The starting design is an antibody Fv set against the Meiotically Up-regulated Gene 113 (MUG113) protein of Rhodovulum. Its heavy and light chains are called HC and LC, and each is numbered sequentially.

Target: MQSGRFQCTACGEGWATAQSNLYAIRMELPTGLKVVKLGFSRDPQSRLRHQLLLQPGIQAELLQTVPQPTRHTALCCEKALHRALKKSHPDAIIPHAHFQDWRSVKTEVYGIEIEPLILKRLNEIR

Starting design: VH: QVQLQQPGAELVKPGASVKLSCKASGYISPNSNIHWVKQRPGRGLEWIGRINLSDGSTKYNEKFKSKATLTVDKPSSTAYMQLSSLTSEDSAVYYCARATYPGYPRLHYWGQGTTLTVSS VL: QAVVTQESALTTSPGETVTLTCRSSTGAVTTGNYANWVQEKPDHLFTGLIGGTSNRTPGVPARFSGSLIGDKAALTITGAQTEDEAIYFCALLYGTERVFGGGTKLTVL

Nothing here is measured in a lab: every structure and every outcome is computed.

HC N31, D55 and S57 converge on target K34, through a hydrogen bond to its backbone, a salt bridge and another hydrogen bond, respectively. HC P30 rests against target I112 and E113, and HC R50 pairs with target E28. LC L93 covers the target loop residues P30 and T31, while LC Y34 and the third HC loop reach target T31 and H98. Each variant is made from the best design so far, called the baseline.

Benchmarked against the baseline, the HC G103S/HC R106E/LC T96Y variant ranks higher for predicted binding. HC E106 meets target T31, whereas the arginine had no lasting contact. HC S103 only grazes target H98, giving up the glycine's backbone hydrogen bond, and LC Y96 brushes target P30 much as the threonine did. HC R50 also gains a hydrogen bond to the backbone of target P30. No single replacement can be credited, and all three carry forward.

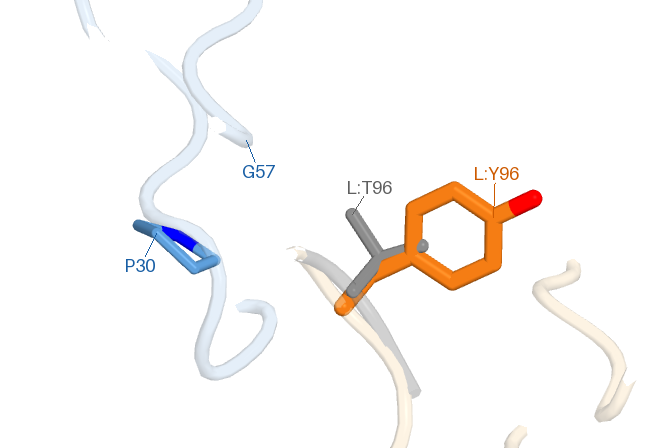
LC T96Y beside target P30 and G57, with the old side chain gray, the new one orange and target residues blue. These views use one predicted model apiece and draw its polar contacts as dashes; the text follows the consensus of the predictions, so the two can differ.

HC K59N versus the baseline is roughly a tie in predicted binding. The lysine only skims target Q59, and the asparagine has no steady partner, suggesting a peripheral position. HC R50 trades its hydrogen bond to target P30 for contact with target G32. The baseline keeps the lysine.

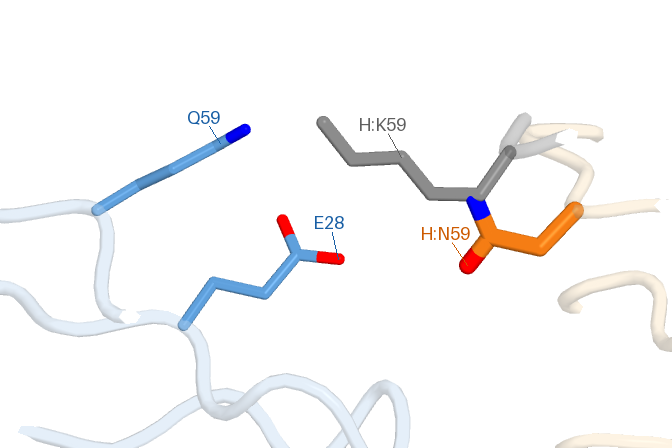
HC K59N with target E28 and Q59.

For the binder carrying LC G32R/Y34H/L93R, predicted association is strongly disfavored relative to the baseline. LC G32 had no regular contact, but LC Y34 lay against target T31 and H98, and LC L93 against target P30 and T31. The variant cannot be placed reliably, so its contacts are unknown. Disturbing the uncharged cover over these loops is a plausible cause.

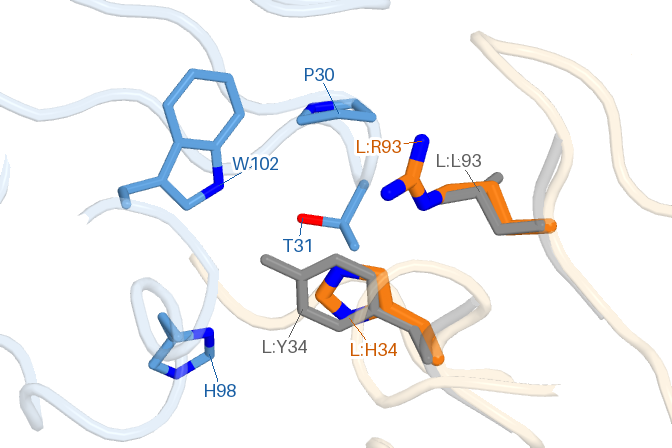
LC Y34H/L93R laid onto the baseline pose, with target P30, T31, H98 and W102.

As a variant of the baseline, HC N31D is predicted to be a far weaker binder. The asparagine touched target L33 and K34 and hydrogen-bonded to the latter's backbone. The aspartate sits against target I112 instead, a contact that HC P30 loses. Aspartate is similar in size but lacks the amide's hydrogen-bond donor, which this target strand may require.

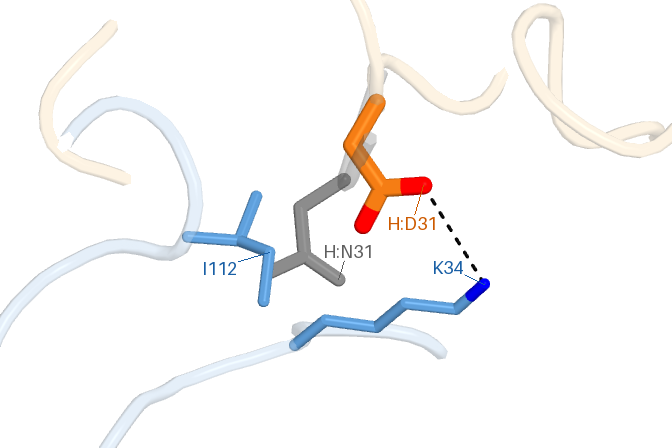
HC N31D with target K34 and I112, the earlier binder laid onto the new pose.

The binder bearing LC L93K is predicted to underperform the baseline by a wide margin. The leucine's fit against target P30 and T31 gives way to an uncertain placement. Here the replacement stands alone and, in keeping with the earlier arginine, suggests that a long, charged side chain suits this proline-containing patch poorly.

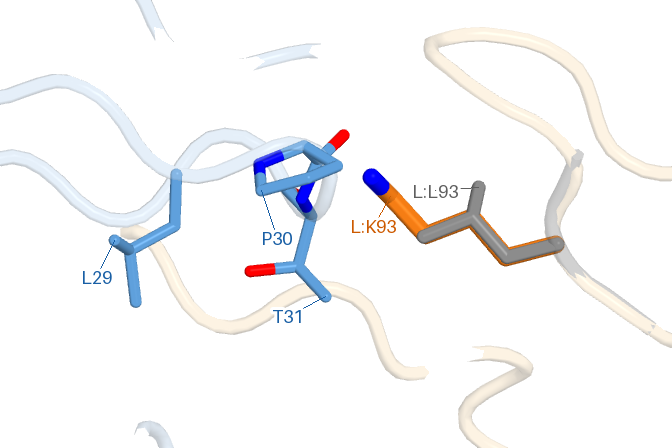
LC L93K laid onto the baseline pose, with target L29, P30 and T31.

Benchmarked against the baseline, HC S103R/HC Y104H/LC G52Y ranks higher for predicted binding. HC R103 reaches target D91, a reasonable neighbor for a positive side chain, although no salt bridge appears. HC H104 gives up the tyrosine's contact with target H98, while LC Y52 lays a ring against target A97 and H98 where glycine offered nothing. LC T30 gains a hydrogen bond to target D101, and HC Y101 leaves target I94 and E113. The contributions cannot be separated, and all three replacements join the baseline.

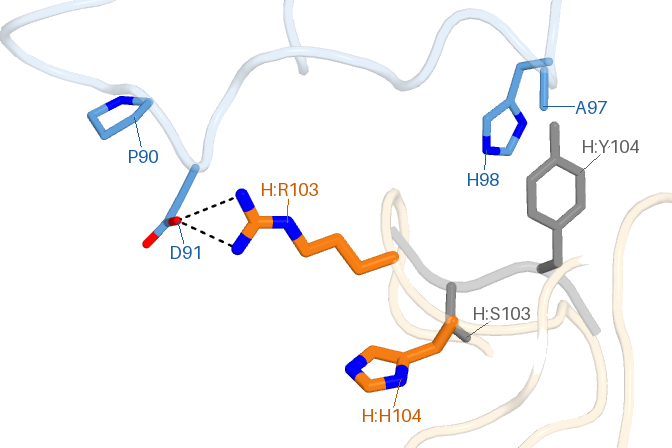
HC S103R/Y104H with target P90, D91, A97 and H98.

HC P30H/LC L93W/LC G95L versus the baseline gives a large predicted advantage to the baseline. HC P30 rested on target I112 and E113, LC L93 covered target P30 and T31, and LC G95 grazed target P30. Every replacement adds bulk, so crowding is possible, but there is no dependable pose to confirm it.

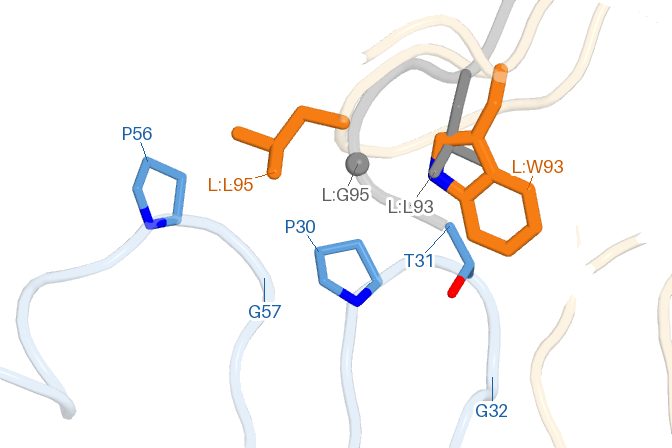
LC L93W/G95L with target P30, T31, G32, P56 and G57.

For the binder carrying HC S57Y, computed association is heavily disfavored relative to the baseline. The serine hydrogen-bonded to target K34, and the variant finds no clear seat. Tyrosine retains a hydroxyl but holds it much farther out on a bulky ring, probably too far for the same bond.

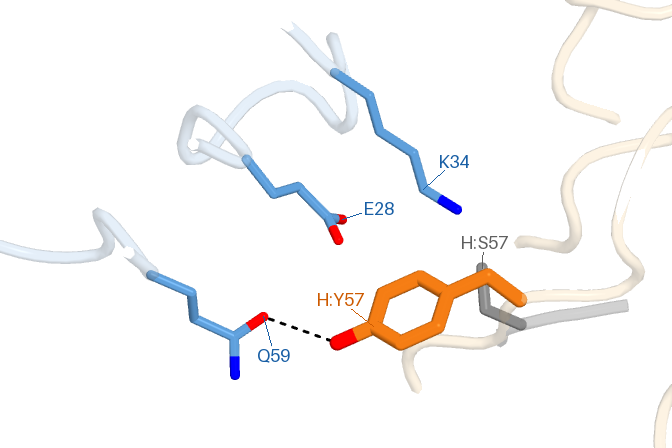
HC S57Y with target E28, K34 and Q59.

As a variant of the baseline, HC R50N/LC T31L/LC Y96D is expected to bind much more weakly. Asparagine cannot reproduce the salt bridge from HC R50 to target E28. Leucine lacks the hydroxyl of LC T31, which touched target Q100 and hydrogen-bonded to target D101. LC Y96 only brushed target P30. With the new arrangement unresolved, any of the three could be responsible.

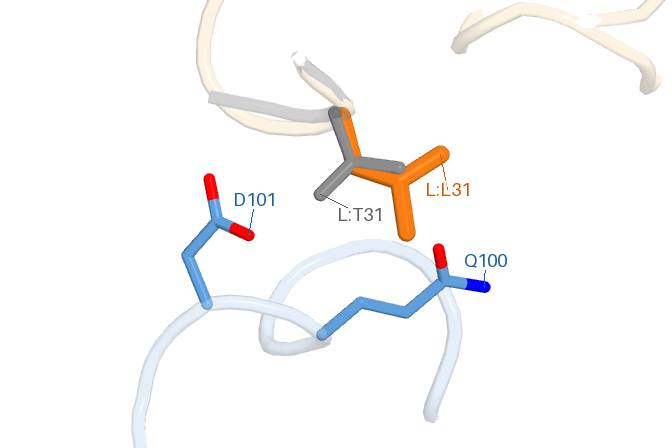
LC T31L laid onto the baseline pose, with target Q100 and D101.

The binder bearing HC P30T/HC S57N/LC G32D falls far short of the baseline in predicted binding. HC P30 met target I112 and E113, HC S57 bonded to target K34, and the backbone of LC G32 bonded to target D101. An aspartate beside that acidic residue may be repelled, but the variant's pose is uncertain and the cause is not isolated.

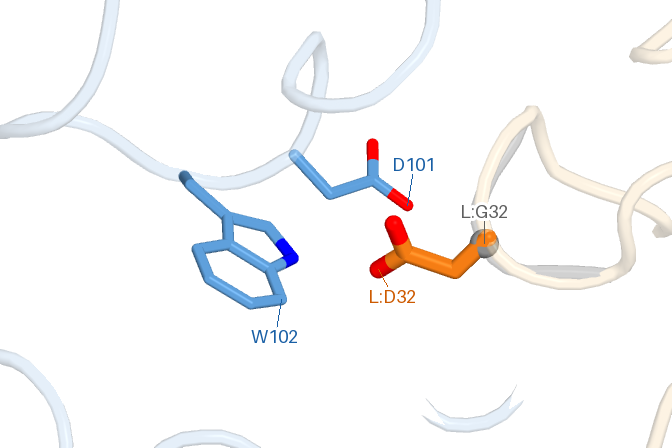
LC G32D laid onto the baseline pose, with target D101 and W102.

Benchmarked against the baseline, HC D55E ranks far lower for predicted binding. The aspartate formed a salt bridge with target K34, and the glutamate variant has no trustworthy placement. Since the charge is unchanged and only one methylene is added, the site appears sensitive to side-chain length.

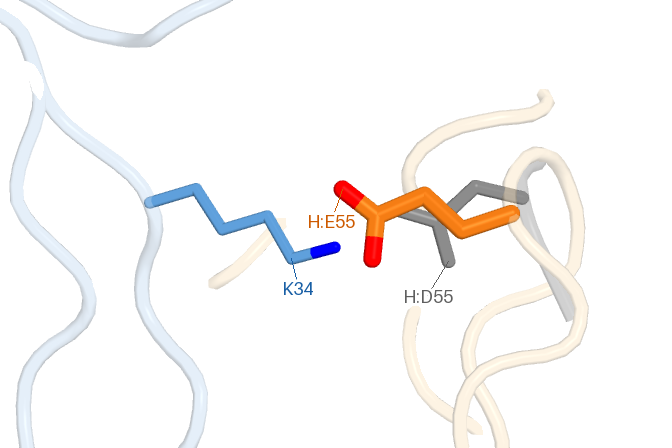
HC D55E laid onto the baseline pose, with target K34.

LC Y96A versus the baseline leaves the baseline far ahead in predicted binding. The tyrosine made only glancing contact with target P30, yet the alanine variant cannot be positioned with confidence. The contacts do not explain so large a loss.

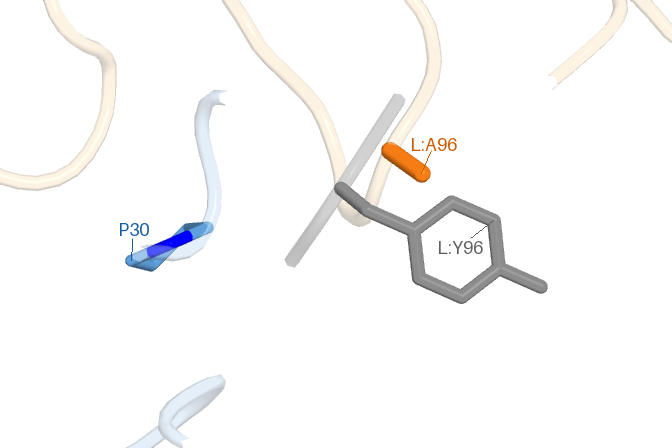
LC Y96A with target P30.

For the binder carrying HC P105I, predicted association is favored over the baseline. The proline has no persistent contact in the baseline, whereas isoleucine settles against target H98. The pose shifts: HC Y101 and P102 meet target D91, and HC R103 moves from there to target P95. HC N31 loses target L33, and LC T30 its bond to target D101. Added nonpolar contact, a freer loop backbone or both may account for the gain. The replacement is kept.

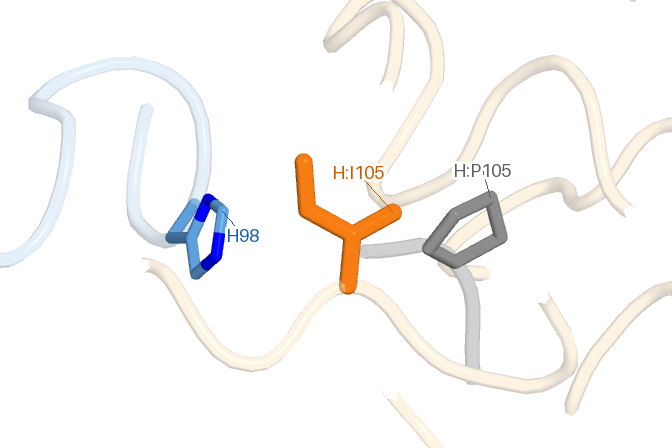
HC P105I with target H98.

As a variant of the baseline, LC Y52W is a weaker predicted binder. The tyrosine lay against target T31 and H98 and hydrogen-bonded to the former. Tryptophan spreads over target L29, L33, I94 and H98 without that bond. LC N55 also loses its hydrogen bond to target H98, and HC Y101 its contact with target D91. Broader packing apparently fails to repay these losses, and the tyrosine stays.

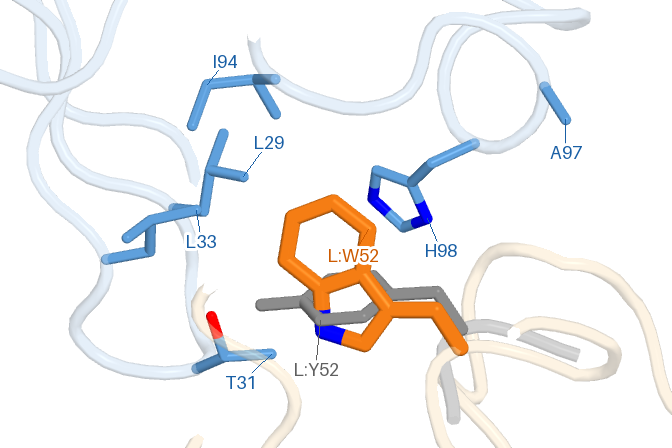
LC Y52W with target L29, T31, L33, I94, A97 and H98.

The best design overall carries HC G103R/Y104H/P105I/R106E and LC G52Y/T96Y. It ranks far above the start for predicted binding, with a confidently modelled interface in which HC H104 now touches target L33 and hydrogen-bonds to target E113.

Final design: VH: QVQLQQPGAELVKPGASVKLSCKASGYISPNSNIHWVKQRPGRGLEWIGRINLSDGSTKYNEKFKSKATLTVDKPSSTAYMQLSSLTSEDSAVYYCARATYPRHIELHYWGQGTTLTVSS VL: QAVVTQESALTTSPGETVTLTCRSSTGAVTTGNYANWVQEKPDHLFTGLIGYTSNRTPGVPARFSGSLIGDKAALTITGAQTEDEAIYFCALLYGYERVFGGGTKLTVL

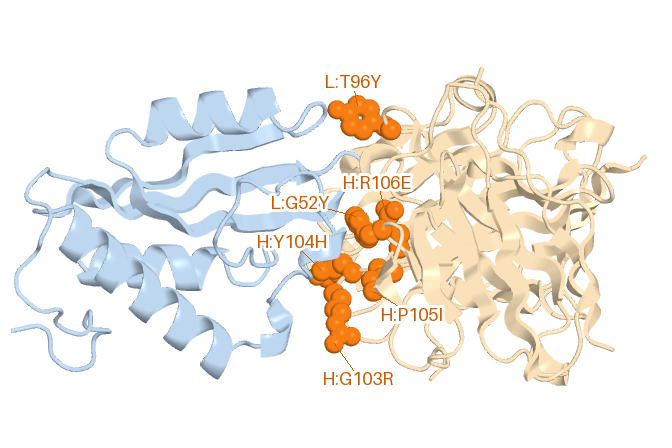
The final complex, with the target pale blue, the binder pale orange and side chains that differ from the start as orange spheres.

The predictions favor a binder that engages three parts of this target. Around target K34, they favor short polar side chains: an amide at HC 31, aspartate at HC 55 and serine at HC 57. Over target P30 and T31, they favor uncharged packing from LC L93, Y34 and Y96. At target H98, they favor nonpolar contact from HC I105, a hydrogen bond from LC N55, and a tyrosine at LC 52 that also bonds to target T31. Single replacements argue against an acid at HC 31, a longer acid at HC 55, a bulky ring at HC 57, positive charge at LC 93, trimming LC 96 to alanine and enlarging LC 52 to tryptophan.